# Fitting a nanobody to a cyanobacterial response regulator

The surface this nanobody covers is a patch of loops and helices where exposed phenylalanines lie among acidic and basic side chains. It belongs to a response regulator from Cyanophyceae with a CheY-like receiver domain and a winged-helix DNA-binding domain, though the sequence shown may represent just one domain.

Target sequence: MTVQLISAEQQVESLKSQNIKKVLLVEDNDANRMLLTDCLSFSGYKVKSLSDGSKFFSTVETFQPDLIVLDLKLPDIDGFFLLKEMQQRFDAAKIPVIIVSGLAFKSDCERAIGLGARRYFVKPVILTELTQAIEKELSCHQK

Starting nanobody: QVQLVESGGGLVQPGRSLRLSCAASGYTLKYKYLAWYRQAPGKQRELVASIDFDGYPSYADSVKGRFTISRDNGKNTVYLQMNSLKPEDTAVYYCNVNYRDYWGQGTQVTVSS

Predicted complex (target, then binder):
């Protein structure tokens, strides 16, 4: 009967946390990061944002995102490095990664997809297209 | 103090080769995305070639097959080997790190008869 001793409040909080999808956003531009965070939060996601790559892997471990939105242009590290390492270090979790970046070459898009990115958006991004892609990836991931 | 120093430019005849170097001091190029840009007089600066942290290169169509970007993390240096040079390659060449708005003086390449 020990399970029945768990408070109703603890049970409600557990269910709520399981239902809310978590998005990790990595974007170095302050205005873009604030805009995307606000947009995703209003869409019902729990959002954690980073302005560079220095805390990326520790944040994935502690926040346990359901999806990552990653800018390849970061001030401290090549975003392709984060993408490659993410897929190798967290492959069992199968966390989808969507890229939002200023496209320098077509081959950058091809490189990102080859490293396991699910989608690639060129800045400036249409926010409704991004949120639709996030919803689609989160629905497919649950299956 | 962080500095990017481009070198290796010069005046050459069409069909010849040059090797550009960009040495960084004050921070490491390892794990960075590196690129070469160029700017001809009266034109906007354009991306020529880039190379990711793992050595995967990308090229503008106008230089593909003629130019090769490479990196030597041990020397904290990025290179651009330019073969079969054409007059339209005449420009000031700049290296760039992680797409940041930070530029050195560049190195002039002039291809002329």

Nothing here is measured in a laboratory: every structure and every outcome is a computed prediction. Each variant is built from, and compared with, the best design so far, called the parent sequence. Residues are numbered sequentially along each chain, without an antibody numbering scheme, and CDR1, CDR2 and CDR3 are the nanobody's binding loops.

## The helical face and its neighboring loops

Problem: In the binder's CDR2, D54 forms salt bridges with K84 and R111, both on target helices. What does the replacement D54E do?

Solution: It is predicted to be harmless but no improvement, so the parent sequence keeps D54. E54 makes both salt bridges and also lies against the two basic side chains. Lysine and arginine are long and flexible, which probably lets them meet an acid of either length.

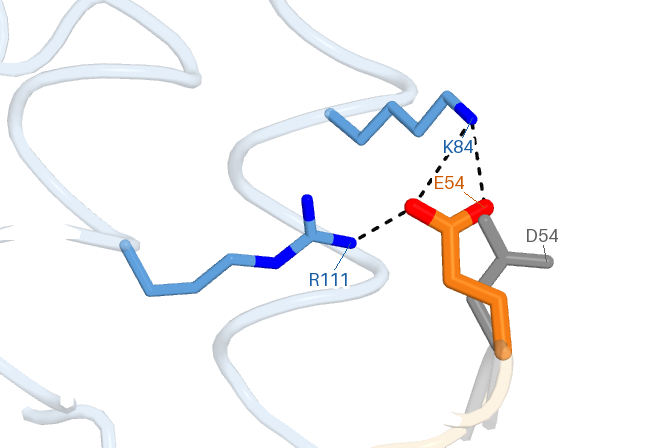
D54E beside target K84 and R111, with the old side chain in gray, the new one in orange and target residues in blue. The close-ups each come from a single predicted structure, whose polar contacts are dashed; a bond that most other predictions lack is treated as absent in the text.

Problem: In CDR1, binder Y31 rests against target F81 and shares a backbone-to-backbone hydrogen bond with D78. Binder Y33 contacts target D78 and F80 and hydrogen bonds to D108. How does a variant with Y31L and Y33F fare?

Solution: The pair is expected to enhance affinity, and both replacements enter the parent sequence. L31 keeps the backbone bond and the F81 contact while also reaching target I77. F33 stays against D78 and F80, loses the bond to D108 and gains target L103. Elsewhere, binder N98 loses a hydrogen bond to the I77 backbone. Added nonpolar contact may outweigh the lost bonds, but neither replacement can be credited alone.

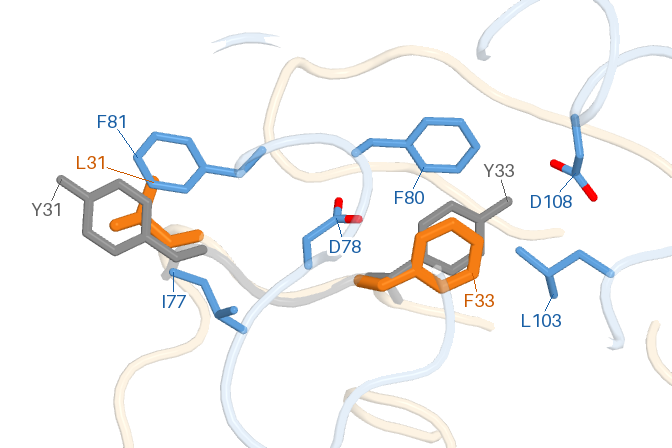
Y31L and Y33F with target I77, D78, F80, F81, L103 and D108.

Problem: In CDR3, binder Y99 lies against the target loop residues K73 and L103. What happens when Y99F removes its hydroxyl?

Solution: The change is computed to be favorable and is carried forward. F99 touches the same residues, so the contacts alone do not explain the gain. Possibly a plain ring suits leucine and the hydrocarbon stem of lysine better than a ring whose hydroxyl needs water or a bonding partner.

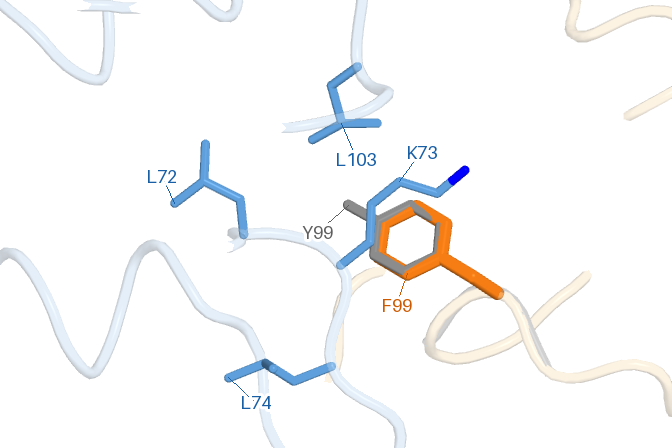
Y99F with target L72, K73, L74 and L103.

## CDR2 near target S107 and R111

Problem: Binder P57 only grazes target S107. Does P57T make a difference?

Solution: It is predicted to be harmful, and P57 stays. T57 is just as marginal a contact, while binder Y56 gains a hydrogen bond to the S107 backbone and binder R100 meets target P75. These gains do not account for the decline. Proline restricts the backbone, so it may help hold CDR2 in a useful shape.

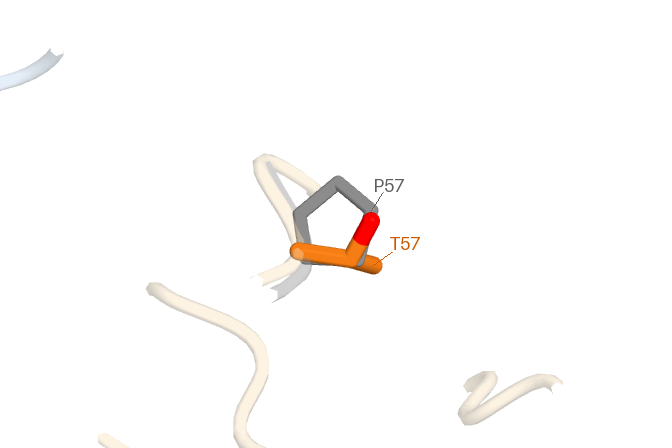
P57T, with no target residue near enough to be drawn.

Problem: Next door, binder Y56 leans on target S107 and R111. What follows from Y56V?

Solution: This variant is expected to reduce affinity sharply and is dropped. V56 still touches R111 but no longer reaches S107, and binder N98 regains its bond to the target I77 backbone. An aromatic ring can offer arginine a broad, flat surface, which a short, branched valine probably cannot match.

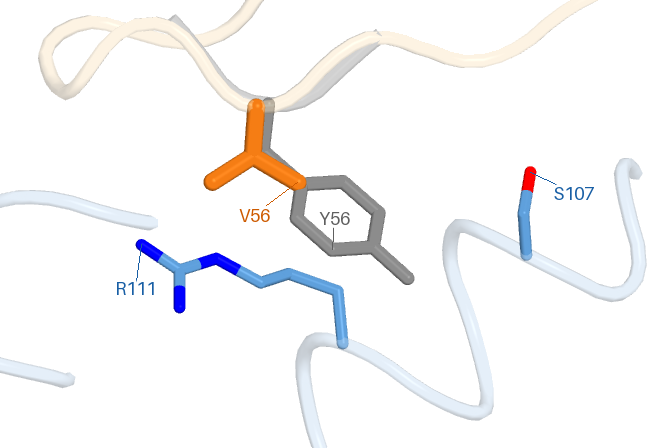
Y56V with target S107 and R111.

## Around target F80 and F81

Problem: Binder L31 contacts target F81 and bonds to the D78 backbone. In CDR2, binder D52 touches target F80 and forms a salt bridge with R111, but sits near the like charge of D78. What is the effect of L31Y together with D52N?

Solution: The combination is computed to be strongly unfavorable, and neither replacement is kept. Y31 makes the same contacts as leucine. N52 remains against F80 and avoids the like-charge pairing, but loses the salt bridge. That bridge may be worth more than the repulsion costs, although the return to tyrosine could share the blame.

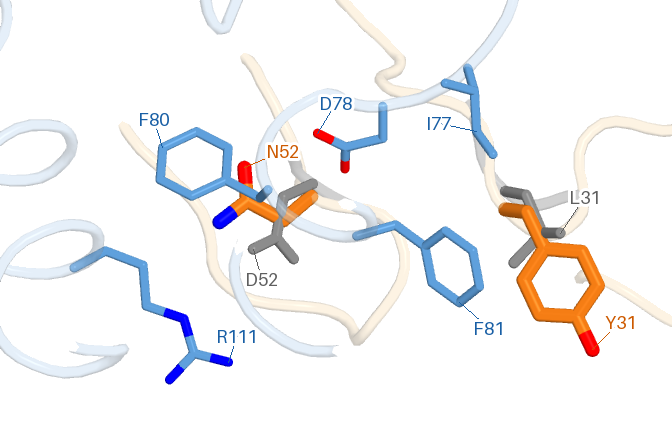
L31Y and D52N with target I77, D78, F80, F81 and R111.

Problem: The parent sequence still has L31 against target F81, with its backbone bonded to D78. How does L31N alone compare?

Solution: Affinity is expected to fall, so leucine remains. N31 preserves both interactions, which suggests that the difference lies in their quality. Asparagine is close to leucine in size, but its polar amide is probably a poorer partner for a phenylalanine ring.

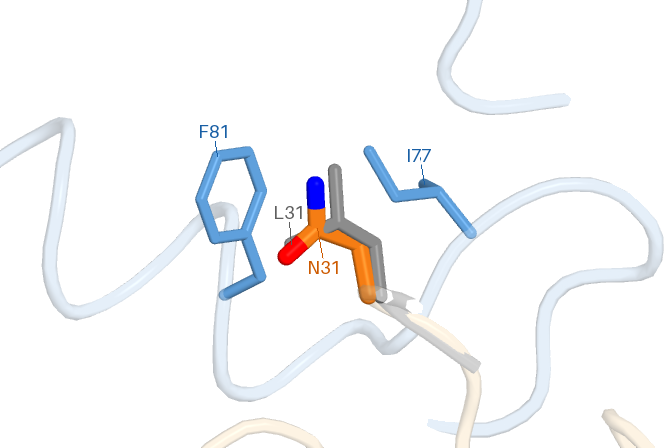
L31N with target I77 and F81.

## Along the target loop from K73 to D78

Problem: In CDR3, binder N98 hydrogen bonds to the backbone of target L74 and nestles against P75 and I77. What does N98D, with nearly the same shape, do?

Solution: It is predicted to be very harmful and is discarded. The variant cannot be placed reliably on the target, so its contacts are unknown. Aspartate lacks the amide's hydrogen bond donor and would bring a negative charge near target D76 and D78. Either could plausibly disrupt the fit.

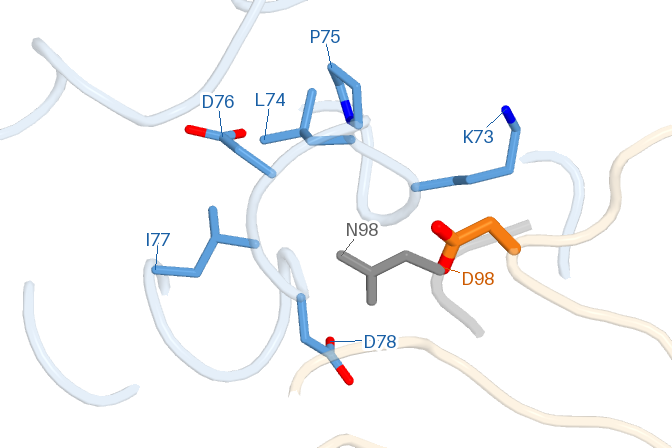
N98D with the target loop from K73 to D78.

Problem: Binder N98 holds that same loop, while binder F99 touches target K73 and L103. What if N98M and F99Q are made together?

Solution: A large loss of affinity is expected, and the parent sequence stands. M98 contacts target I77 and D78 but makes no bond to L74. Q99 keeps the ring's partners and adds a backbone hydrogen bond with K73, and binder R100 meets target P75. Losing the amide at 98, the ring at 99 or both could be responsible.

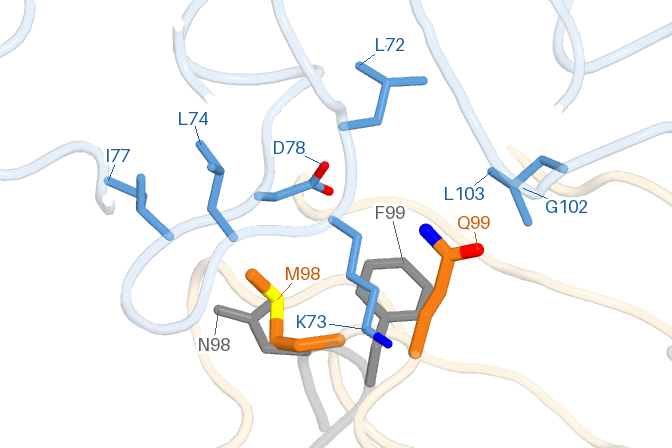
N98M and F99Q with target L72, K73, L74, I77, D78, G102 and L103.

Problem: In CDR2, binder F53 makes a backbone hydrogen bond to target D78 and sits among D78, F80, F81 and K84. Binder P57 merely brushes target S107. How does a variant with F53I and P57D behave?

Solution: It is computed to be highly unfavorable and is not carried forward. No dependable arrangement of the complex emerges. Isoleucine may fail to fill the space beside the target's aromatic rings, but removing P57 is already unfavorable in P57T, so the loss cannot be assigned to F53I alone.

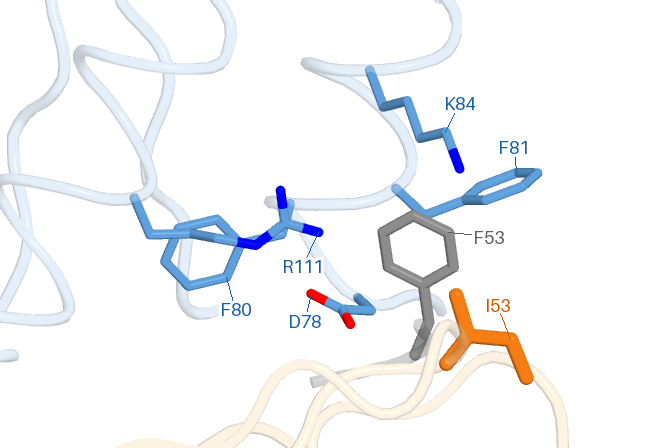
F53I with target D78, F80, F81, K84 and R111.

Problem: Binder K32 in CDR1 contacts target D76, and binder F99 lies against target K73 and L103. What comes of K32H with F99W?

Solution: The pair is predicted to be harmful, so K32 and F99 stay. H32 only skims target D76, I77 and D78, whereas W99 keeps its partners and reaches target L72 as well. Giving up a positive charge beside an acidic loop may be costly, or tryptophan may be too bulky. This variant does not separate the two.

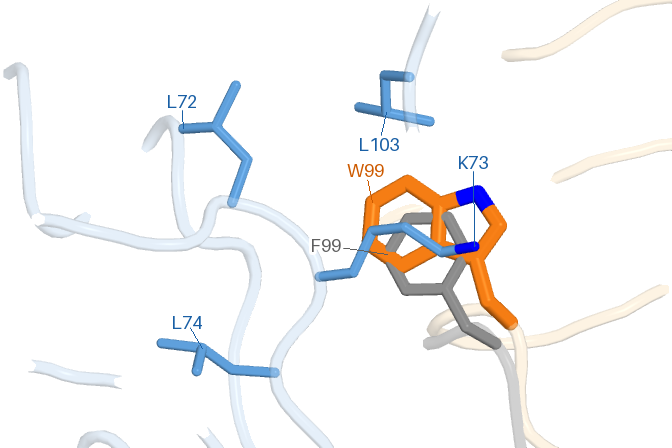
F99W with target L72, K73, L74 and L103.

## From target D78 across to F105 and D108

Problem: Binder F33 touches target D78, F80 and L103, while S50 in CDR2 scarcely reaches target D108. What happens with F33N and S50H?

Solution: Together they are expected to enhance affinity, and both join the parent sequence. N33 gives up F80 and L103 but hydrogen bonds to D78. H50 lies against target F105 and D108 and hydrogen bonds to the latter, and binder R100 gains contact with target P75. One position shrinks as the other grows, and the benefit may come from giving both target aspartates a polar partner.

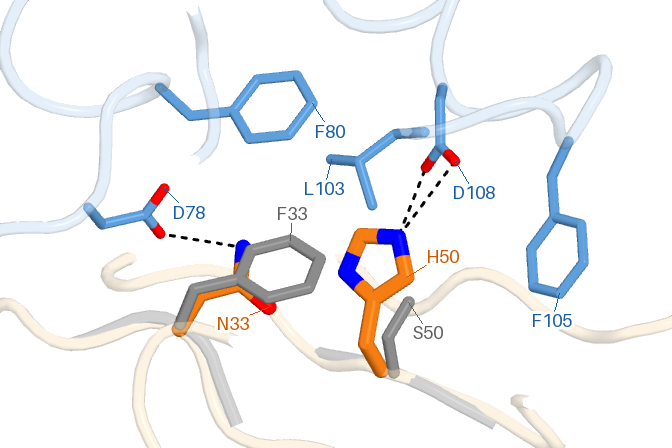
F33N and S50H with target D78, F80, L103, F105 and D108.

Problem: Binder H50 now contacts target F105 and bonds to D108. What does the reversal H50S do when N33 is left in place?

Solution: It is computed to be unfavorable, and histidine is retained. S50 loses F105 and the hydrogen bond, leaving only a faint contact with D108. This isolates a contribution from H50 when N33 is present, probably because histidine spans a gap that serine cannot.

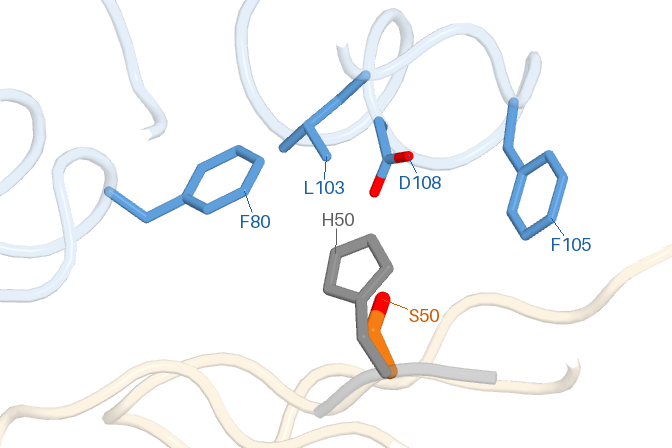
H50S with target F80, L103, F105 and D108.

Problem: Binder Y59 in CDR2 makes glancing contact with target F105 and S107. How does Y59E fare?

Solution: Affinity is expected to stay about the same, and the parent sequence keeps Y59. E59 touches those residues just as lightly. The position seems peripheral enough to tolerate a considerable change in chemistry.

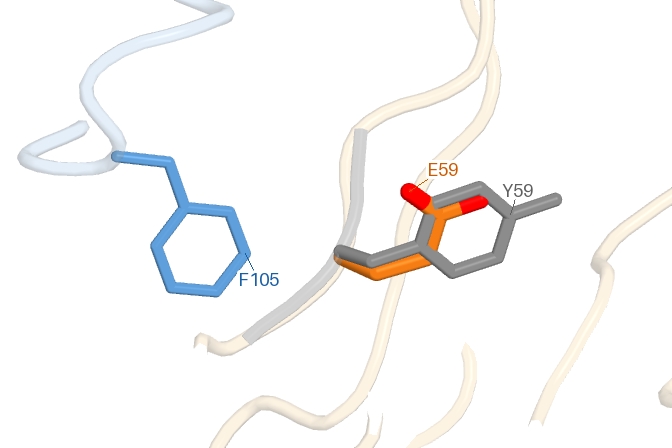
Y59E with target F105.

Problem: Binder N33 rests against target D78 and hydrogen bonds to it. What is the effect of N33S?

Solution: The replacement is predicted to be harmless, with no gain, so N33 stays. S33 still touches D78 but lacks the hydrogen bond. That bond therefore seems to add little, which points toward H50 as the more important member of the pair.

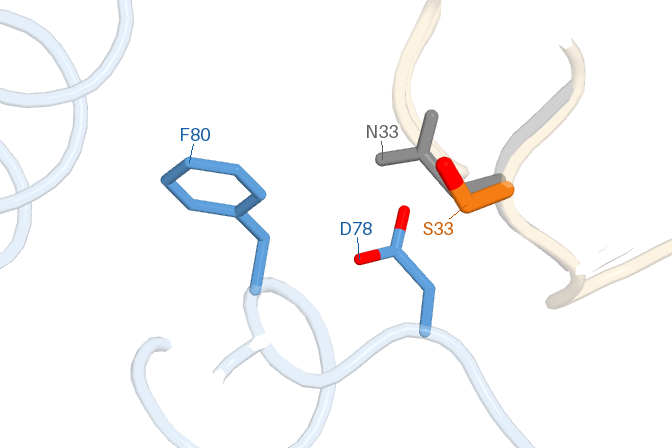
N33S with target D78 and F80.

## The whole interface

The best design overall carries Y31L, Y33N, S50H and Y99F relative to the start. It is computed to be far more favorable than the starting nanobody, and its interface is predicted with confidence.

Final nanobody: QVQLVESGGGLVQPGRSLRLSCAASGYTLKLKNLAWYRQAPGKQRELVAHIDFDGYPSYADSVKGRFTISRDNGKNTVYLQMNSLKPEDTAVYYCNVNFRDYWGQGTQVTVSS

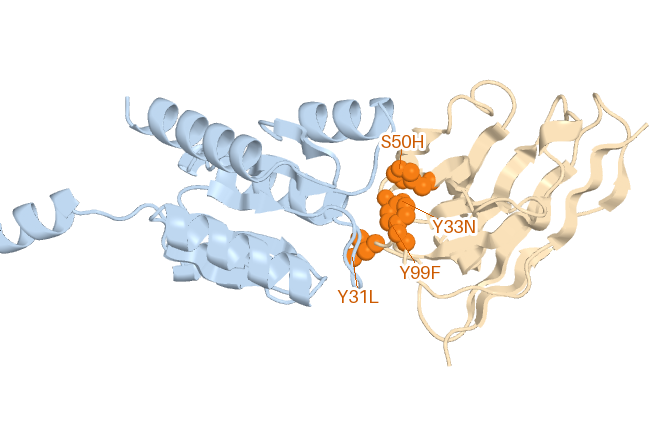
The final complex, with the target in pale blue, the binder in pale orange and side chains that differ from the start as orange spheres.

The predictions favor a binder that meets the target's exposed nonpolar surfaces in kind: leucine at 31 against target F81, phenylalanine at 99 against K73 and L103, and tyrosine at 56 against R111. They also favor histidine at 50 to reach target F105 and D108, a neutral asparagine at 98 to bond with the target's loop backbone, and proline at 57, perhaps for its shape.

Binder F53 beside target F80 and F81, D52 paired with target R111, and K32 beside target D76 also look worth keeping, though each is changed only alongside another replacement. There is more freedom at binder position 54, where either acid bridges target K84 and R111, at 59, which accepts glutamate, and at 33, where asparagine or serine serves once H50 is present.

The predictions argue against an acid at binder position 98, a polar amide at 31, valine in place of the ring at 56, and a return to serine at 50. They also caution against replacing P57, however little of the target it touches.